Biochemist: A tyrosine on one strand of the target has aspartate, isoleucine and phenylalanine side chains from the binder gathered against it. The target is a flavin reductase like domain-containing protein from Pseudomonadota, and its partner is an 82-residue minibinder.

The target sequence is: MPTIDSQNLRKTLGAFTTGVTVITTVDPQGRRFGVTANSFSSVSLDPPLVLWSQASTSRSHPAFRDTERFVVNILAVDQIHVSDRFARSGDDKFSGVEIDEGLGGLPIIRGASAFLECRKIATYPGGDHVVFLGQVENLFRGERPPLAFRDGKYLTRLAHDLAEA

The starting binder is: MKGLIVFVVAESAADEFIAELKKNPNFEPKYEDVLKLKNGVEIKIKNYEIDGVTILVFVVPDKNFPHDGKIHGSAFDPEFDN

A model of the two together, with the target as the first chain:
Amino acid sequence: MPTIDSQNLRKTLGAFTTGVTVITTVDPQGRRFGVTANSFSSVSLDPPLVLWSQASTSRSHPAFRDTERFVVNILAVDQIHVSDRFARSGDDKFSGVEIDEGLGGLPIIRGASAFLECRKIATYPGGDHVVFLGQVENLFRGERPPLAFRDGKYLTRLAHDLAEA
Amino acid sequence: MKGLIVFVVAESAADEFIAELKKNPNFEPKYEDVLKLKNGVEIKIKNYEIDGVTILVFVVPDKNFPHDGKIHGSAFDPEFDN
């Protein structure tokens, strides 16, 4: 029976299609932060718990570490440009991005496929990452199909239509 | 760079799943924790390392488990971590 090493496990998990999220928060000075992540997962239905993880060296990590809330914005298929913007380092990621204000004044990305407004209830060290555990306080599911990601590539609407060919 | 893989696992499958991880000769236990929730639900957290990659397992009671199977895994993509 072959040994399951961590590189083979990671590579095999890359074949699993994920959604794409932008996780958002706001600090006590009113500065907005956001980071693209595909590490989102549901943990429990009752209570409603979710998680995501972030490298501890990320520029926005202190903001997510030190705030009590975050929003999980599940991006829509036509929001690749939003995903790219929040995946990069930059001075003003929110410039030109339409947002609504959620609980606690947190940014909600307008046009997202869905969003979950969460209170951070715990963090767990994960080596060079930190896992954030959140309890969902409010949620919305819209009509737009979600953006998908697999093996380092976005799946477009046409790619979804052609996947059976 | 090392990386992180997170598993959310139904309690009924957890012992067998962890036993499979332990078959790796480079398996190393790191820490464990229990999160006790107000409604009496307990989530067990188990942290391991395999070949320099961190494995974090959240063990969730079957009645609260949110996925169709019993094991749900996600890996972090480094392109998104900035």

What surrounds that tyrosine?

Structural biologist: That is target Tyr124. The binder's strands cover it along with target Val43, Leu51 and Val131, while its loops reach target Ser42 through Asp46, Asn38 and Phe149. All the structures and binding effects we discuss are predictions, and none is a measurement.

Biochemist: With the start as the parent sequence, take His67Asn. The binder's loop histidine rests against target Ser42 and hydrogen-bonds to its backbone. Would this mutant bind better or worse?

Structural biologist: Worse, by prediction. Asn67 finds no lasting contact, although binder His72 picks up hydrogen bonds to target Ser41 and Ser42. Asparagine is probably too short to replace the ring.

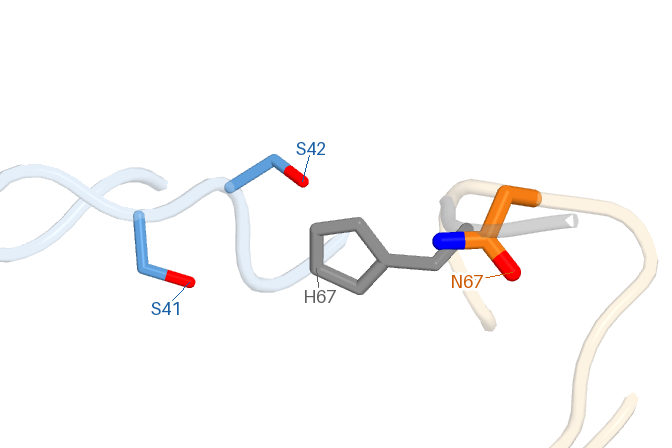
His67Asn beside target Ser41 and Ser42, with the old side chain gray, the new one orange and target residues blue. Throughout, dashed lines are the polar contacts of just the one model drawn; the discussion ignores those that don't recur across predictions.

Biochemist: Binder Leu4, on the first strand, contacts target Gly126 and His129, while Asn47, on the third, grazes target Pro125. Is binding impaired by Leu4Phe with Asn47Leu?

Structural biologist: Yes, it is predicted to be far worse, and the binder cannot be placed reliably. Phenylalanine may crowd its site, but I cannot blame either change alone.

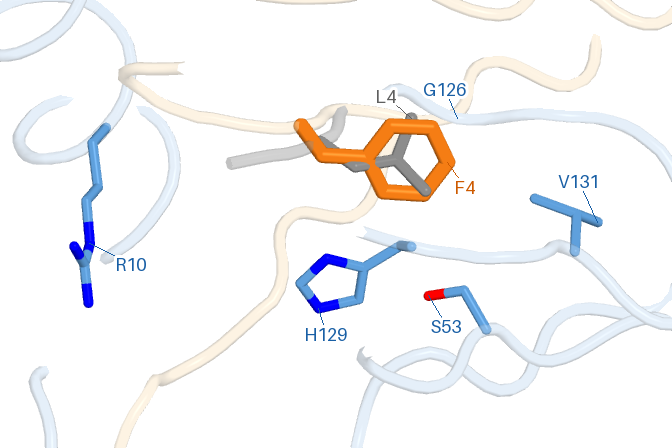
Leu4Phe with target Ser53, Gly126 and His129.

Biochemist: Would Val41Asn with Phe80His be worth keeping? The strand valine skims target Asp46 and Pro47, and the loop phenylalanine lies against target Thr36, Ala37, Asn38 and Phe149.

Structural biologist: Not especially; modelled binding barely changes. Asn41 has no stable partner, His80 keeps only target Thr36, and binder Asp77 loses its hydrogen bond to target Asn38. A new contact between binder Asn82 and target Ala87 may partly compensate.

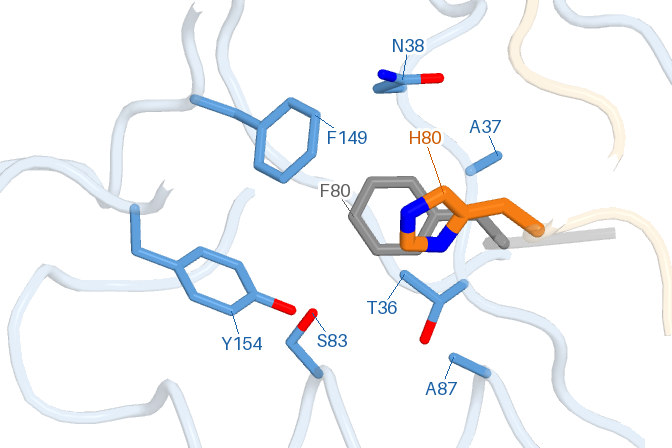
Phe80His with target Thr36, Ala37, Asn38 and Phe149.

Biochemist: I'm tempted to drop Thr54Gln, where the binder's fourth strand meets target Gly126. Would I miss a better binder?

Structural biologist: No, it is expected to bind about the same. Glutamine also reaches target Gly127, but glycines offer little surface to bury, which may be why length adds nothing.

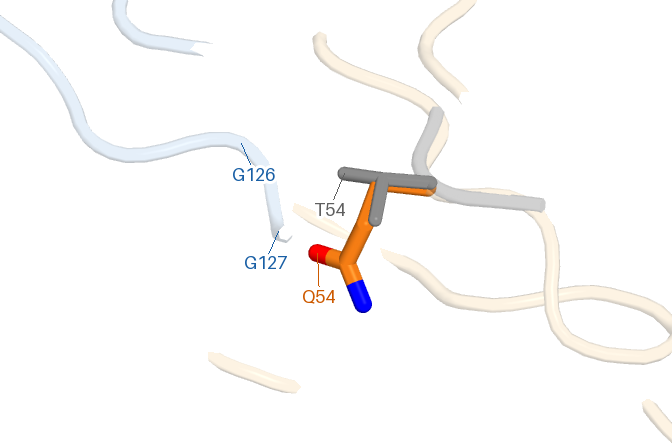
Thr54Gln with target Gly126 and Gly127.

Biochemist: In a binder loop, Asn64 pairs backbone to backbone with target Leu45 and hydrogen-bonds to the backbone of target Asp46. Is Asn64Val better or worse?

Structural biologist: Better in the prediction, so it joins the parent sequence. Valine keeps the backbone pairing and trades the other bond for packing against Asp46. Its branched side chain may favor an extended backbone. Elsewhere, binder Asp51 and Asp81 gain hydrogen bonds to target Ser6 and Thr36, respectively.

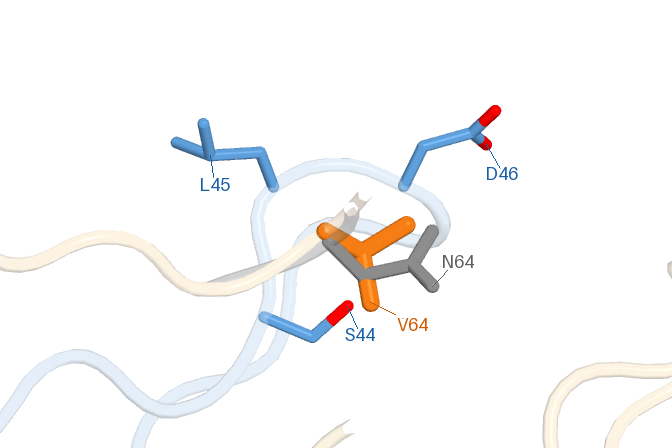
Asn64Val with target Ser44, Leu45 and Asp46.

Biochemist: Binder Ile45, on the third strand, leans on target Tyr124. Does Ile45Val impair binding?

Structural biologist: No, predicted binding is preserved. Valine still reaches the ring, so the extra carbon seems dispensable. With no advantage, the change is not carried forward.

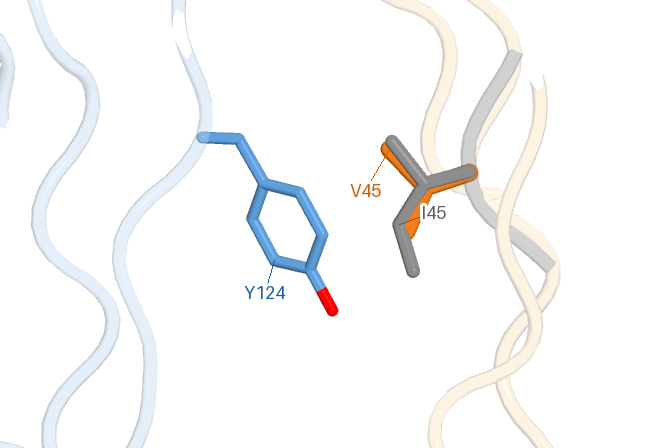
Ile45Val with target Tyr124.

Biochemist: Binder Leu35, on the second strand, only brushes target Ile121, Tyr124 and Leu133. Would Leu35Pro be worth adopting?

Structural biologist: No, computed binding declines. Proline still brushes the last two, and contacts shift elsewhere. It lacks a backbone amide hydrogen and fits strands poorly, so I suspect it disturbs the binder's sheet.

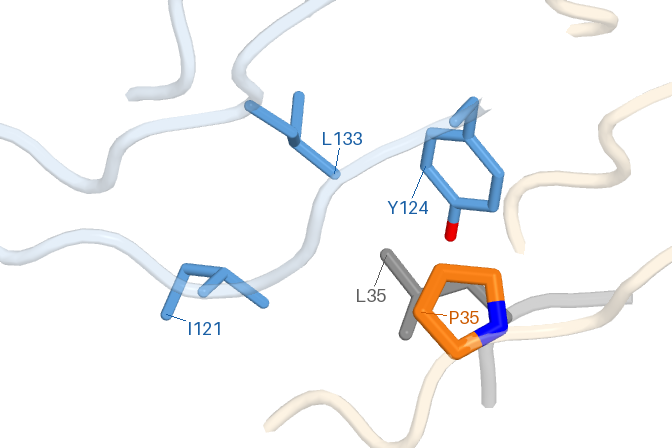
Leu35Pro with target Ile121, Tyr124 and Leu133.

Biochemist: Would skipping Phe76Pro mean missing a better binder? That loop phenylalanine touches target His129, and its backbone hydrogen-bonds to target Arg10.

Structural biologist: Yes, it is predicted to bind better and becomes the parent sequence. Proline retains the His129 contact, but the Arg10 bond and some contacts elsewhere disappear, so contacts don't explain the gain. Perhaps proline steadies the loop, or the aromatic ring is too bulky here.

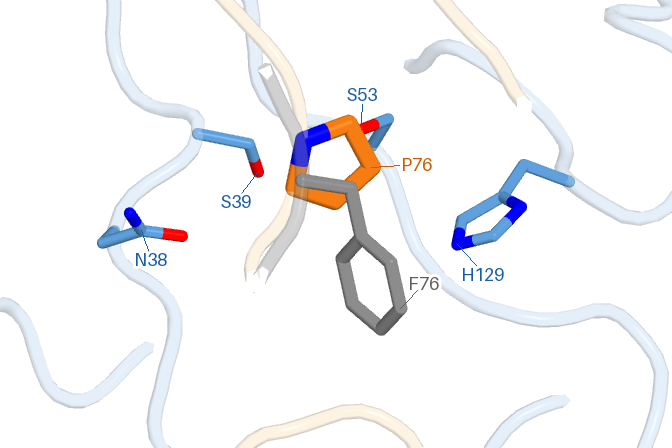
Phe76Pro with target Asn38, Ser39, Ser53 and His129.

Biochemist: Binder Gly73, on the fifth strand, hardly reaches target Leu13. How does Gly73Ala compare with the parent sequence?

Structural biologist: About the same, as modelled. The added methyl settles against Leu13, but binder Phe7 and Leu21 lose touch with target Leu9 and Ile4, possibly cancelling any benefit.

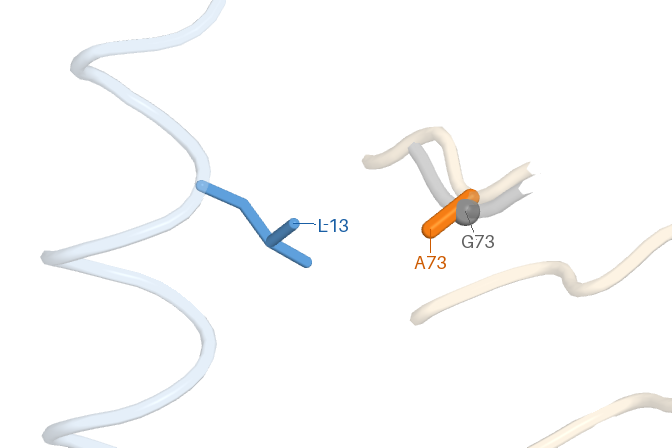
Gly73Ala with target Leu13.

Biochemist: Binder Val64 lies along target Leu45 and Asp46, and binder Pro76 against target His129. Is binding impaired by Val64Asn with Pro76Tyr?

Structural biologist: Yes, the prediction is weaker binding. Asn64 regains its bond to the Asp46 backbone, and Tyr76 still meets His129. Undoing a favorable change and restoring an aromatic ring could both contribute.

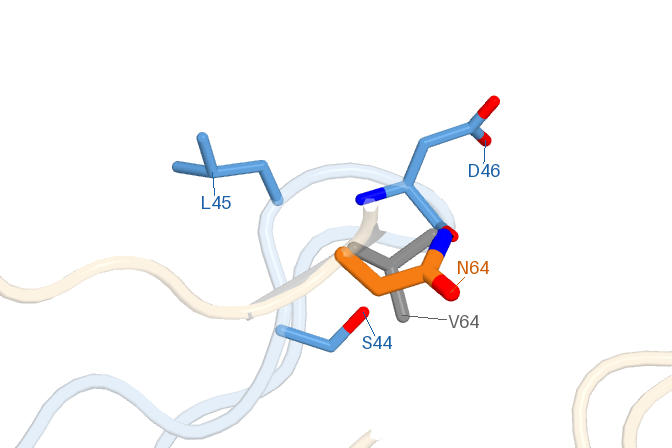
Val64Asn with target Ser44, Leu45 and Asp46.

Biochemist: Binder Val60, on the fourth strand, contacts target Val43. Is Val60Ile worth keeping?

Structural biologist: Not especially; expected binding hardly moves. Isoleucine makes the same hydrophobic contact, suggesting valine already covers what is available.

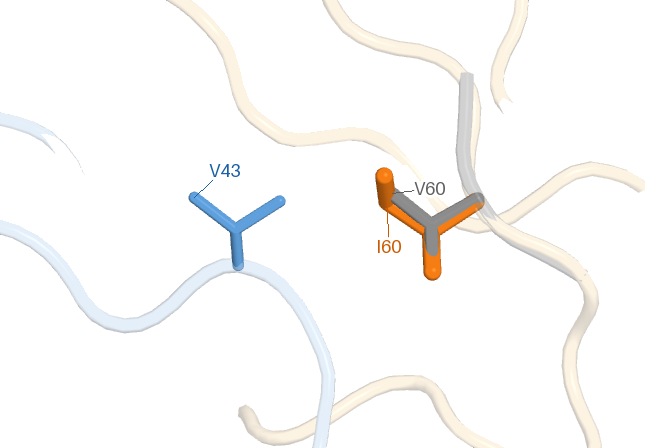
Val60Ile with target Val43.

Biochemist: Suppose I leave out Ser74Val with Glu79Lys. The strand serine grazes target Leu13 and Ser39, and the loop glutamate grazes target Ala87. Do I miss anything?

Structural biologist: Yes, a better predicted binder, and both changes enter the parent sequence. Val74 sits against target Ser39, while Lys79 lies on target Phe149 and Tyr154. Binder His67 and Ala75 add hydrogen bonds to target Ser41 and Asn38. Valine suits strands, and lysine's long, positively charged side chain suits aromatic faces, so either could be responsible.

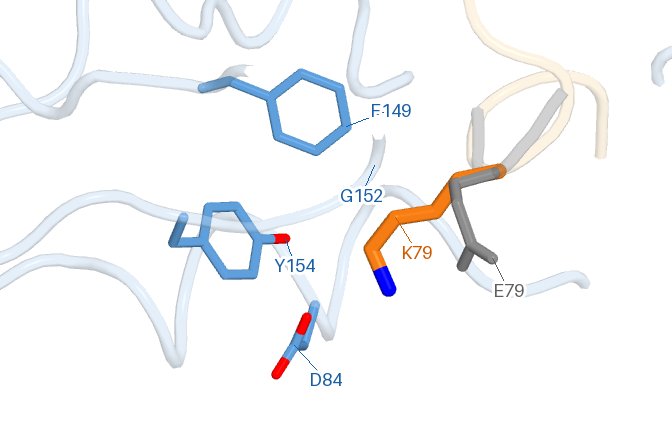
Glu79Lys with target Asp84, Phe149 and Tyr154.

Biochemist: Binder Thr54 now touches target Gly126 and Gly127, and the binder's loop residue Pro66 spans target Ser42 through Leu45. Would Thr54Ser with Pro66Ala bind better or worse?

Structural biologist: Neither, by prediction. Ser54 keeps the Gly126 contact and hydrogen-bonds to the Gly127 backbone. Ala66 covers the same stretch as proline, so a small side chain may suffice.

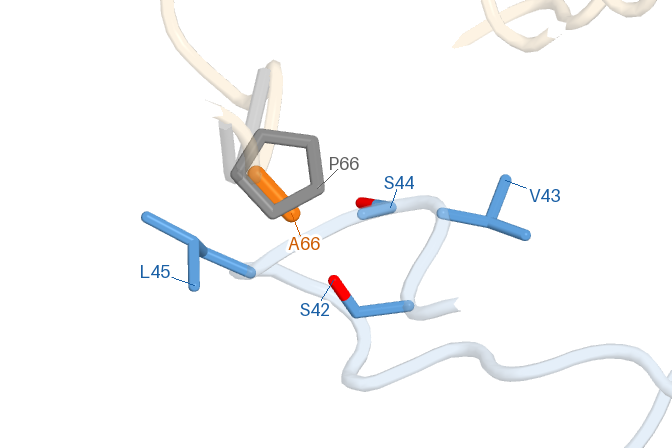
Pro66Ala with target Ser42, Val43, Ser44 and Leu45.

Biochemist: Does Phe58Met with Val64Asn impair binding? The fourth-strand phenylalanine contacts target Leu51, Tyr124 and Val131, and the valine adjoins target Leu45 and Asp46.

Structural biologist: No, computed binding holds. Met58 keeps Leu51 and Tyr124 and exchanges Val131 for target Val43 and Leu133, while Asn64 again bonds to the Asp46 backbone. Flexible methionine may offset losing valine, or valine may matter less in this parent sequence.

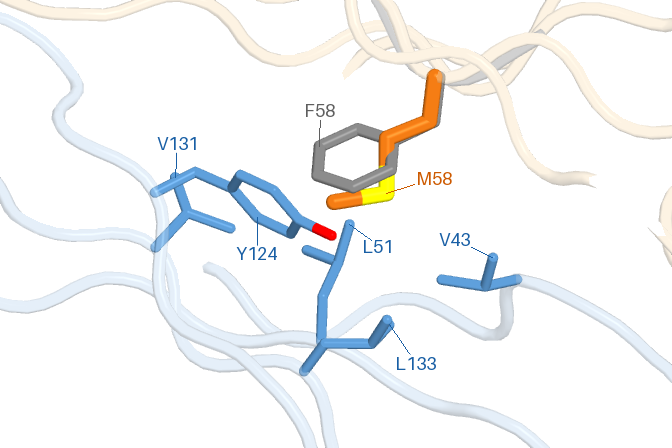
Phe58Met with target Val43, Leu51, Tyr124, Val131 and Leu133.

Biochemist: Binder Asp33, on the second strand, also rests on target Tyr124. Would Asp33Val earn a place?

Structural biologist: Not really; predicted binding is much the same. Valine meets the same ring, so that contact apparently needs no charge.

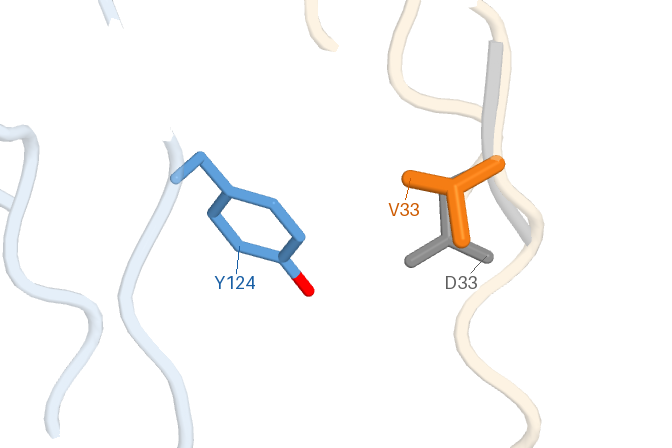
Asp33Val with target Tyr124.

Biochemist: Would dropping Pro76Ser with Asp81His cost me a better binder? The proline touches target Ser39 and His129, and the loop aspartate contacts target Ala55 and hydrogen-bonds to His129.

Structural biologist: No, modelled binding is similar. Ser76 gives up proline's contacts but bonds through its backbone to target Arg10. His81 keeps aspartate's interactions and also presses against His129, while binder Lys79 forms a salt bridge with target Asp84. Gains and losses may balance.

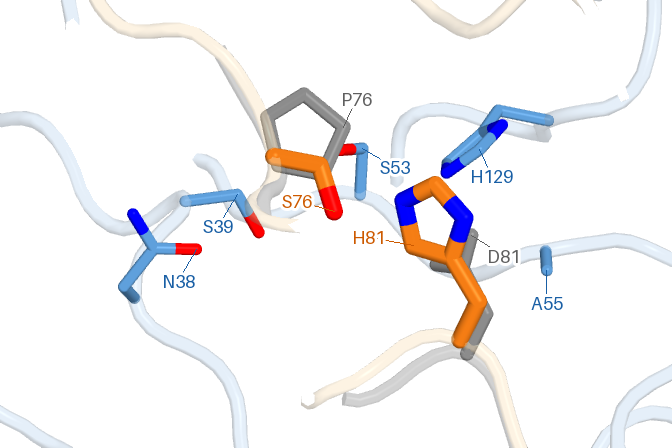
Pro76Ser and Asp81His with target Ser39, Ala55 and His129.

Biochemist: Is Thr54Ser alone, beside target Gly126 and Gly127, better or worse than the parent sequence?

Structural biologist: Neither; the prediction is about level. The hydrogen bond to the Gly127 backbone appears again, perhaps merely replacing one with water.

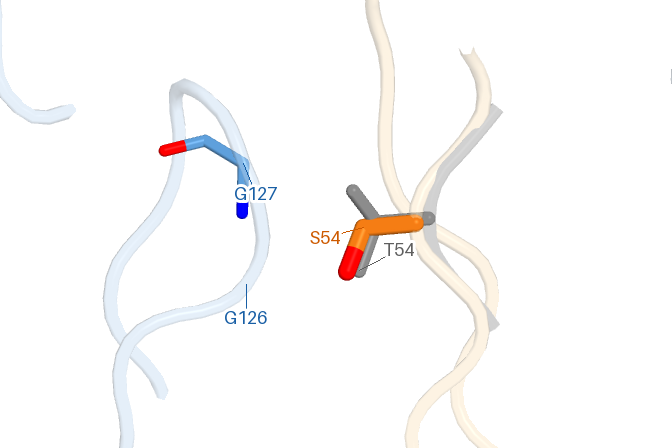
Thr54Ser with target Gly126 and Gly127.

Biochemist: Is binding impaired by Leu4His, replacing the leucine against target Gly126 and His129?

Structural biologist: No, it is expected to be preserved. Histidine keeps both contacts and hydrogen-bonds to target Ser53 and the Gly126 backbone. Those bonds may just repay the cost of burying a polar group. Some rings evidently fit, so crowding remains an uncertain explanation for the mutant containing Leu4Phe.

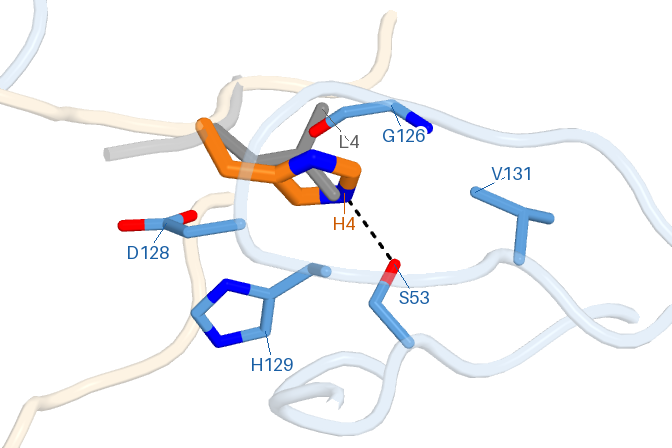
Leu4His with target Ser53, Gly126 and His129.

Biochemist: Which design ranks best overall?

Structural biologist: The one carrying Asn64Val, Ser74Val, Phe76Pro and Glu79Lys. It is predicted to bind far better than the start, with a confidently modelled interface.

Its sequence is: MKGLIVFVVAESAADEFIAELKKNPNFEPKYEDVLKLKNGVEIKIKNYEIDGVTILVFVVPDKVFPHDGKIHGVAPDPKFDN

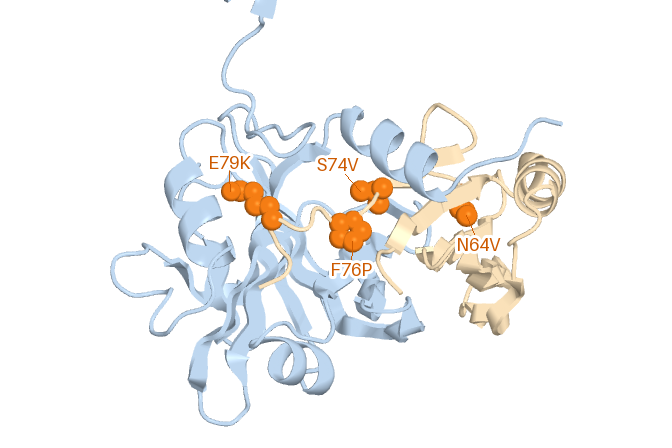
The final complex, with the target pale blue, the binder pale orange and side chains that differ from the start as orange spheres.

Biochemist: So what does this target want from a binder?

Structural biologist: The predictions favor a sheet that lays hydrophobic side chains, at binder positions 6, 8, 45, 56, 58 and 60, over target Val43, Leu51, Tyr124 and Val131. Valine and isoleucine serve about equally at 45 and 60, and binder positions 33 and 54 are also tolerant.

Around that core, they favor binder histidine at 67 for target Ser41 and Ser42, and valine at 64 along target Leu45 and Asp46, although asparagine there does as well when paired with methionine at 58. They prefer proline to phenylalanine at binder position 76, and favor valine at 74 together with lysine at 79, the lysine lying on target Phe149 and Tyr154.

They argue against asparagine at binder position 67, proline in the strand at 35, Val64Asn with Pro76Tyr, and especially Leu4Phe with Asn47Leu. Extra hydrogen bonds around target Gly126 and Gly127 bring no clear predicted gain.